Q: The target is an NTF2-related export protein from Mycosphaerellaceae: MEDVHDIGRAFVVRVYQLWDDEARRSDLKPLYKIDSTLSFGSTIMGYTGAGADILENVLNICPPATRHEIVSIDSQGSRDDMIVLAVGKVFIDKSKDPLYFSEVFHLKTEIPGDSASRYILKDIIRMTKAA

The starting antibody Fv, numbered sequentially along each chain, is: VH: DVQLQESGPSLVKPSQTLSLTCSVTGDSITSQNYSWIRKFPGNRLEYMGYVSFDGSSSYNPSLKSRISITRDTSKNQYYLDLNSVTTEDTATYYCANGFFQYWGQGTLVTVSA VL: DIVLTQSPATLSVTPGNSVSLSCRASQSVSWLQHWYQQKSHESPRLLIKATSKRVSGIPSRFSGSGSGTDFTLSINSVETEDFGMYFCQQIDVDYVTFGGGTKLEIK

The two are predicted to dock like this:
């Protein structure tokens, strides 16, 4: 039985591998369901929305090239209902100057005990110029 | 495709409240933020604020004491109320979605006695 | 407050020639900088988002570049349909701000 910290770490690593590969970013879309919500951005231009198509709207304003460097991943909860916090740096395009990100995932399984049914119920993404 | 349409009065007297409606089709107003922008004579654009998918609102600080942006999700409409208008509020008012891809056609509101 | 200064205020060009429109911010902004075209009696039309991403359906003669305080919209081989107002916008620093506009007109 996988522990919550291993599940959370594997999830975040996979998500950022997909984010950082522009050709595979669309593979993130199935992780968002009709009851999902996402919040992205700054205080004023925080893009928030609900539903399965949220990610496409957020990607419309992001540069195509990103590279996440994860600093920490913290998880709490159970395998079927957990909160994951990821913190680190993200590099946009060819810039050597990072943005600093924090992202909170609320993960649930549609089918209890079935890791393949895990999805993002809530997602909060913030990026700033200073840590 | 998403379509937005402004409606409301074209003439408002000073000290009154300017009230406009934006009707949205092709998207739910709960899917993203929806904004109000105005264009003054002389081509200056001003962002006024938005209503979020969850019904909370954010306003340009220059307008904060006079502005209210609200919505009715059952009608898929959102609203602008601008209190205590002066002739300097004469402008073309636009509604737009959260990432500014879709705009209404705009409605000219003249504030005069 | 952040100010976006567009220059020149008016740019006269013969169709077929190329032009560059400048947007200078009073302080550094991120990649969240956009360009709009607005023709007489029309709503603004988003051309370039996120500094350099051309919106679907916008001709390839339009391109955007820049960073920090200096941003540029380039139009290669201007066509007669391109005449009108151009506005820059930033959405990074506290709240949304527009530039004063550049009028592109026939020489």
């Amino acid at each position: 039985m996988e522990d919550v910290h291993d599940i959370g770490r594997a999830f975040v690593v996979r998500v950022y591998q997909l984010w950082d590969d522009e050709a595979r970013r669309s593979d993130l879309k199935p992780l968002y369901k009709i009851d999902s919500t996402l919040s992205f951005g700054s205080t004023i231009m925080g893009y928030t929305g609900a539903g399965a198509d949220i990610l496409e709207n957020v990607l419309n304003i992001c540069p195509p090239a990103t590279r996440h460097e994860i600093v920490s991943i913290d998880s709490q909860g159970s395998r079927d209902d957990m909160i994951v916090l990821a913190v680190g740096k993200v590099f946009i395009d060819k810039s050597k100057d990072p943005l600093y990100f924090s992202e909170v995932f609320h993960l649930k399984t549609e089918i209890p005990g079935d890791s393949a049914s895990r999805y993002i119920l809530k997602d909060i993404i913030r990026m700033t110029k200073a840590a | 495709d998403v379509q937005l349409q402004e409606s409301g009065p074209s003439l408002v007297k000073p000290s009154q409240t300017l009230s406009l409606t934006c009707s949205v089709t092709g998207d739910s107003i709960t899917s993203q933020n929806y904004s109000w922008i105005r264009k003054f004579p002389g081509n200056r654009l001003e962002y006024m604020g938005y209503v979020s998918f969850d019904g909370s609102s954010s306003y340009n600080p220059s307008l904060k004491s006079r502005i209210s942006i609200t919505r009715d999700t059952s009608k898929n409409q959102y609203y602008l109320d601008l209190n205590s208008v002066t002739t300097e509020d004469t402008a073309t008012y636009y509604c737009a979605n959260g990432f500014f891809q879709y705009w209404g056609q705009g409605t000219l509101v003249t504030v005069s006695a | 407050d952040i100010v976006l200064t567009q220059s020149p205020a008016t740019l006269s060009v013969t169709p077929g020639n190329s032009v560059s429109l400048s947007c200078r911010a009073s302080q550094s902004v991120s990649w969240l900088q956009h360009w709009y075209q607005q023709k007489s009696h029309e709503s603004p039309r988003l051309l370039i988002k996120a500094t350099s991403k051309r919106v679907s359906g916008i001709p390839s003669r339009f391109s955007g570049s820049g960073s920090g305080t200096d941003f540029t919209l380039s139009i290669n081989s201007v066509e007669t349909e391109d005449f009108g107002m151009y506005f820059c916008q930033q959405i990074d620093v506290d709240y949304v701000t527009f530039g004063g506009g550049t009028k592109l007109e026939i020489k």

A: All structures and binding effects here are model predictions, not experimental findings.

Q: Is predicted binding gained or reduced with L:Trp31→Tyr and L:Tyr95→Ser?

A: Gained. In CDR-L1, L:Tyr31 keeps tryptophan's contacts with target Ile92 and Leu99, trading Pro63 and a hydrogen bond to Ile61 for Met127. In CDR-L3, L:Ser95 only grazes target Ile44, where tyrosine packed. The pose shifts, and H:Ser31 and H:Asn33 gain backbone-to-backbone hydrogen bonds with target Thr48 and Gly46. The smaller side chains may allow this reseating, though neither is tested alone. This mutant becomes the running best.

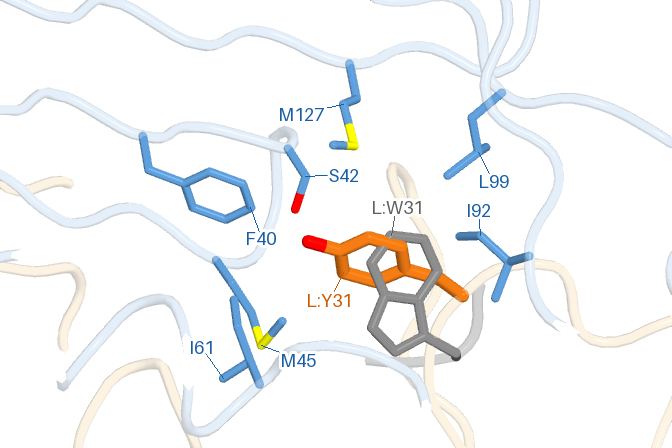
L:Trp31→Tyr near target Ile61, Ile92, Leu99 and Met127, with the old side chain gray, the new one orange and target residues blue. Each close-up shows one of several predicted models, with close polar atoms joined by dashes; the description keeps to bonds found in a majority of the models.

Q: Do H:Tyr50→Trp and H:Phe53→Ile, both in CDR-H2, weaken predicted binding?

A: Yes, they do. H:Trp50 moves its hydrogen bond from the backbone of target Thr43 to that of Ile44, and packs against Met45. H:Ile53 keeps target Thr48 and reaches Gly49, but leaves Gly46 and Tyr47. Both newly gained backbone bonds disappear, suggesting a poorer fit along this stretch.

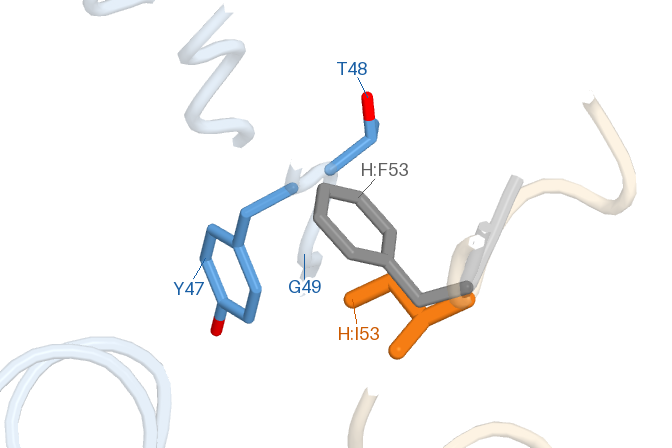
H:Phe53→Ile near target Tyr47, Thr48 and Gly49, with the old binder laid onto the new pose.

Q: Do H:Phe53→Lys and L:Ser28→Ala disrupt the modelled association with the target?

A: Yes, severely, and no reliable pose emerges. L:Ser28 has no stable target contact, whereas H:Phe53 lies against target Gly46, Tyr47 and Thr48. Replacing that flat ring with a flexible, charged chain is therefore the likelier cause.

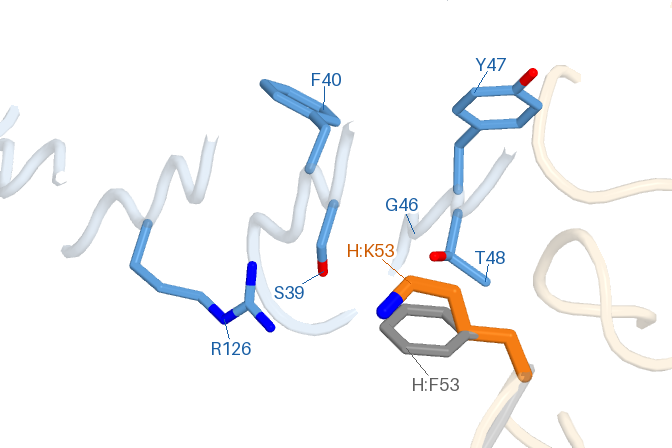
H:Phe53→Lys near target Gly46, Tyr47, Thr48 and Arg126, with the mutant laid onto the earlier pose.

Q: Can the mutant with H:Ser31→Arg and H:Asn33→His in CDR-H1 out-bind the running best?

A: No, it is predicted to fall far short. H:Arg31 retains the backbone bond to target Thr48. H:His33 packs on target Met45 and Gly46 and still hydrogen-bonds to Gly46, but loses asparagine's backbone pairing there and its bond to Ile44. Framework H:Tyr47 also leaves Ile44, so the fit around this target loop may suffer.

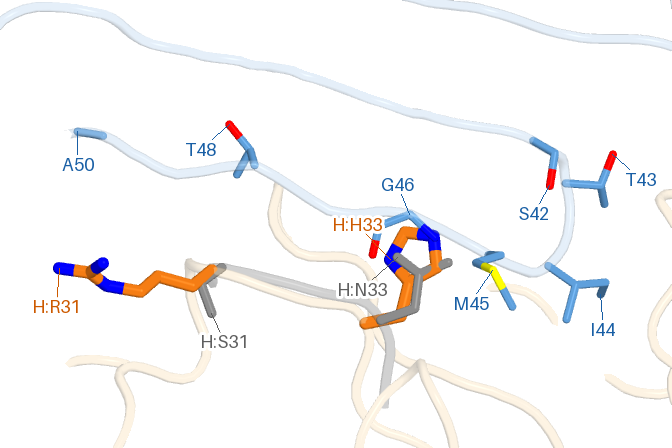
H:Asn33→His and H:Ser31→Arg near target Ile44, Met45, Gly46 and Thr48.

Q: Is predicted binding preserved with H:Asn33→Phe and L:Ser30→Arg?

A: Yes, essentially preserved. H:Phe33 gives up the hydrogen bond to target Ile44, but covers Ile44 through Gly46 and keeps the backbone pairing. In CDR-L1, where serine made only glancing contact, L:Arg30 packs against target Asp97, Leu99 and Lys129 and bonds to the Pro98 backbone. Gains and losses may cancel, and the running best stands.

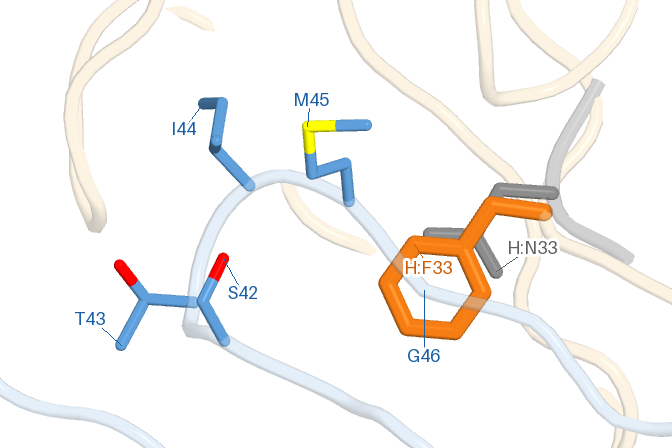
H:Asn33→Phe beside the target loop from Ser42 to Gly46.

Q: Do H:Ser31→Ala and L:Val93→Tyr raise or lower the expected affinity?

A: They lower it. H:Ala31 keeps the backbone bond to target Thr48. In CDR-L3, L:Val93 nestles among target Ser42, Leu99, Thr128 and Lys129 while its backbone bonds to Thr43 and Ile44. Tyrosine merely brushes Thr43, probably because its ring cannot fit that niche.

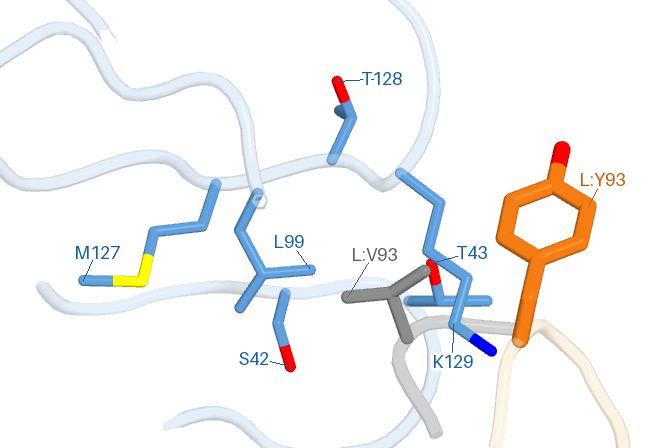
L:Val93→Tyr near target Ser42, Thr43, Leu99 and Lys129.

Q: Is binding predicted to weaken with H:Phe99→Val and L:Ser30→Gly?

A: Yes, it is. In CDR-H3, H:Val99 still meets target Met45 and Ile61 but no longer reaches Tyr47. L:Gly30 keeps only a faint touch on target Ile92. Both remove side-chain surface, and the lost aromatic contact plausibly matters more.

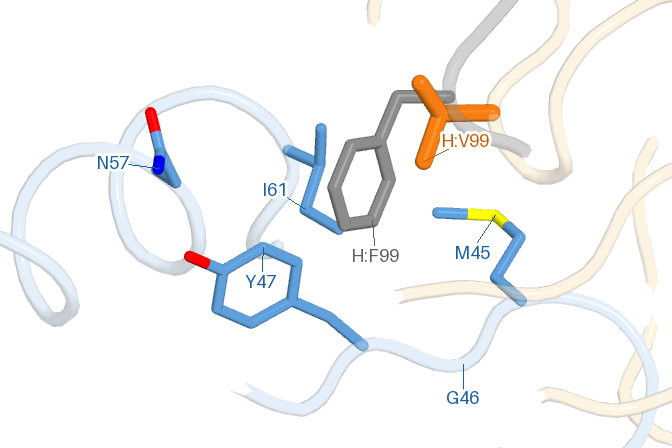
H:Phe99→Val near target Met45, Tyr47 and Ile61.

Q: Is the modelled association disrupted by L:Thr51→Lys and L:Asp92→Leu?

A: Yes, badly, leaving the pose uncertain. L:Thr51 in CDR-L2 has no consistent target contact, but L:Asp92 in CDR-L3 forms a salt bridge with target Lys129. Leucine cannot pair with that charge, a plausible cause, although the added lysine could contribute.

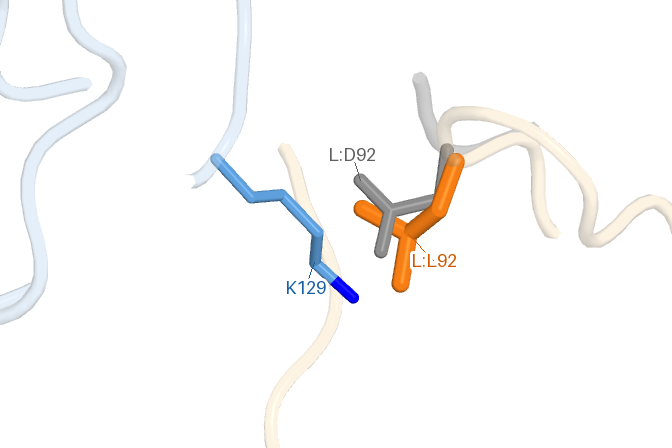
L:Asp92→Leu near target Lys129, with the mutant laid onto the earlier pose.

Q: Can the mutant with H:Gly98→Leu and L:Val93→Arg bind better than the running best?

A: No, its predicted binding is far weaker, with no trustworthy pose. H:Gly98 in CDR-H3 skims target Met45, and there may be little room for leucine. Arginine would put a long, positive chain in valine's niche beside target Lys129. Either could be responsible.

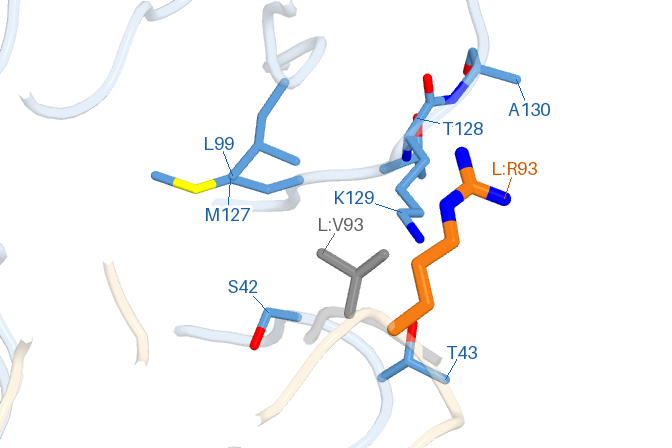
L:Val93→Arg near target Ser42, Leu99 and Lys129, with the mutant laid onto the earlier pose.

Q: Does predicted binding hold up with H:Gly98→Glu and L:Tyr31→Met?

A: No, it's reduced. H:Glu98 packs against target Tyr47, bringing charge to a largely hydrophobic area. L:Met31 keeps target Leu99 and finds Phe40, but loses Ile92 and Met127, suggesting that a ring spans this patch better. H:Asn33 also loses its backbone pairing with target Gly46.

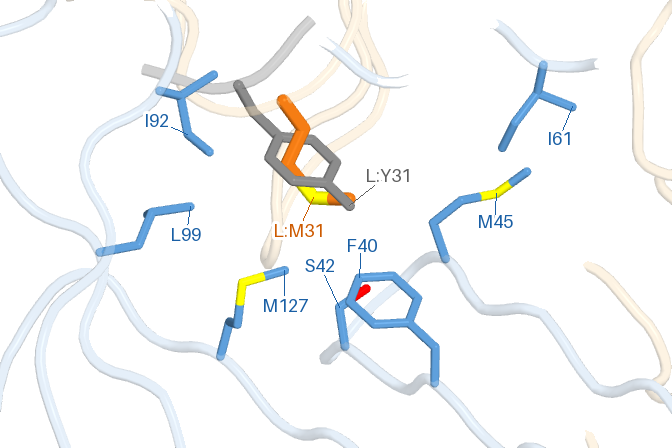
L:Tyr31→Met near target Phe40, Ile92, Leu99 and Met127.

Q: Is computed binding gained or reduced with H:Ser31→Ala and H:Phe99→Glu?

A: Greatly reduced. H:Glu99 touches target Tyr47 and Asn57 but abandons Met45 and Ile61, greasy side chains ill suited to a carboxylate. The pose shifts, and the backbone of H:Ala31 pairs with target Ala50 instead of Thr48. Alanine kept the original bond earlier, so glutamate is the stronger suspect.

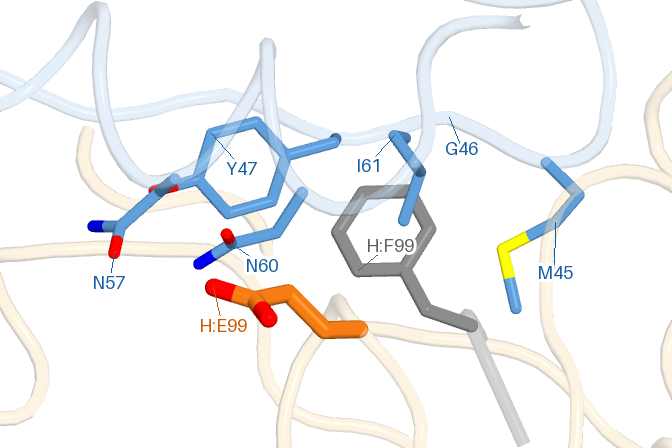
H:Phe99→Glu near target Met45, Tyr47, Asn57 and Ile61.

Q: Do H:Asn33→Arg and L:Val93→Ile weaken binding in the predictions?

A: Yes, sharply. H:Arg33 bonds to the backbone of target Ser42 and Met45 instead of Ile44 and Gly46. L:Ile93 keeps its backbone bonds and its packing on target Ser42 and Leu99, but loses Thr128 and Lys129. H:Phe99 also leaves target Tyr47. Two larger side chains may be prying at the same loop.

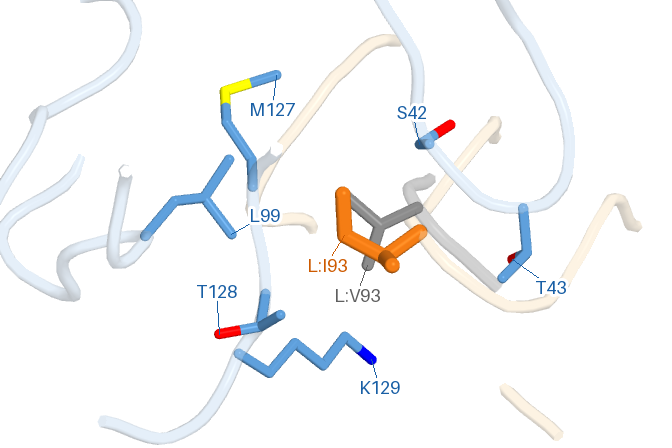
L:Val93→Ile near target Ser42, Leu99, Thr128 and Lys129.

Q: Do H:Asn33→Tyr and L:Tyr31→Leu disrupt the predicted association?

A: Yes, they do. H:Tyr33 rests on target Gly46 without asparagine's hydrogen bonds, and L:Leu31 reaches only target Leu99. Size alone seems not to explain position H:33, since phenylalanine was tolerated. Among its replacements, only phenylalanine keeps the Gly46 backbone pairing, though each comes with a different second substitution.

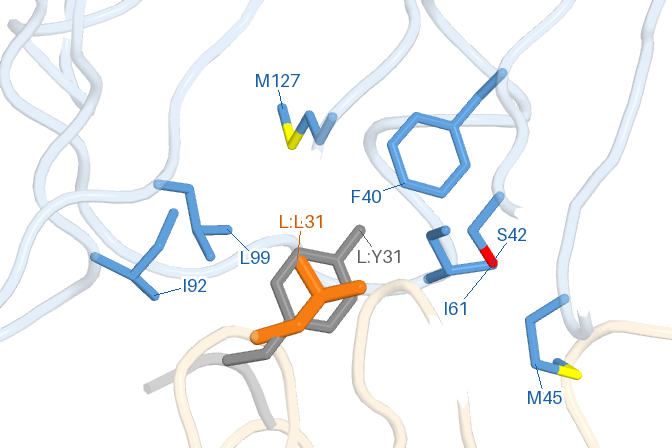
L:Tyr31→Leu near target Ile92, Leu99 and Met127.

Q: Can the mutant with H:Phe53→Tyr and L:Ser30→Ile out-bind the running best?

A: Yes, it is predicted to. H:Tyr53 keeps the ring against target Gly46, Tyr47 and Thr48 and adds a hydrogen bond to Arg126, presumably through its hydroxyl. L:Ile30 packs on target Asp97 and Leu99, which serine hardly engaged. H:Asn33 gains a bond to target Thr43, while L:Leu32 leaves target Ile61. Either substitution may help, and both carry forward as the running best.

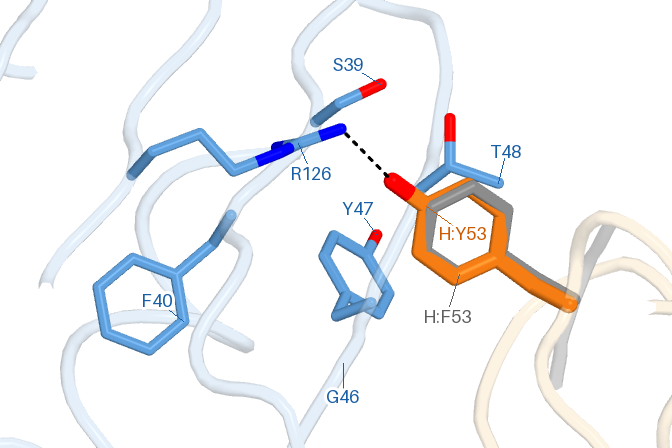
H:Phe53→Tyr near target Gly46, Tyr47, Thr48 and Arg126.

Q: Is modelled binding preserved with H:Gly98→Leu and L:Ser95→Lys?

A: No, it's much reduced. L:Lys95, like serine, scarcely meets target Ile44. H:Leu98 packs against target Met45, but neighboring H:Phe99 loses target Tyr47, and the new bonds to target Thr43 and Arg126 vanish. Extra bulk at H:98 may displace the heavy chain.

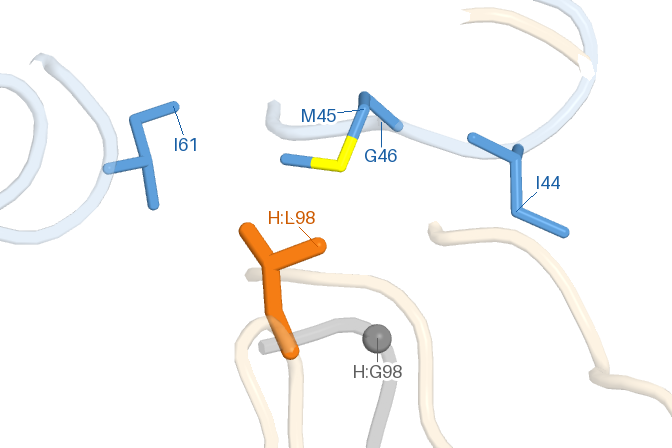
H:Gly98→Leu near target Ile44, Met45, Gly46 and Ile61.

Q: Which design is best overall?

A: The one combining L:Trp31→Tyr, L:Tyr95→Ser, H:Phe53→Tyr and L:Ser30→Ile. It is predicted to bind far better than the start, with moderate confidence in its interface.

Its sequence is: VH: DVQLQESGPSLVKPSQTLSLTCSVTGDSITSQNYSWIRKFPGNRLEYMGYVSYDGSSSYNPSLKSRISITRDTSKNQYYLDLNSVTTEDTATYYCANGFFQYWGQGTLVTVSA VL: DIVLTQSPATLSVTPGNSVSLSCRASQSVIYLQHWYQQKSHESPRLLIKATSKRVSGIPSRFSGSGSGTDFTLSINSVETEDFGMYFCQQIDVDSVTFGGGTKLEIK

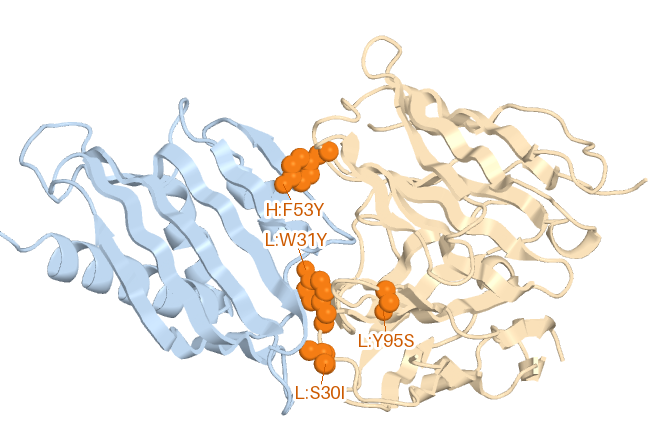
The final complex, with the target pale blue, the binder pale orange and side chains that differ from the start as orange spheres.

Q: What does this target want from a binder?

A: The predictions favor backbone hydrogen bonds along target Thr43 to Thr48, supplied by H:Ser31, H:Asn33, H:Tyr50 and L:Val93. Around these, they favor aromatic rings: H:Phe99 against target Met45, Tyr47 and Ile61, H:Tyr53 reaching target Arg126, and L:Tyr31 over target Leu99 and Met127. L:Ile30 adds hydrophobic packing, and acidic L:Asp92 complements target Lys129.

They also favor keeping L:Val93 compact, L:Ser95 small and H:98 as glycine. Avoid added bulk at those positions, charges in place of the rings, and changes that break the backbone pairing with target Gly46. Since every mutant carries two substitutions, these single-position preferences remain inferences.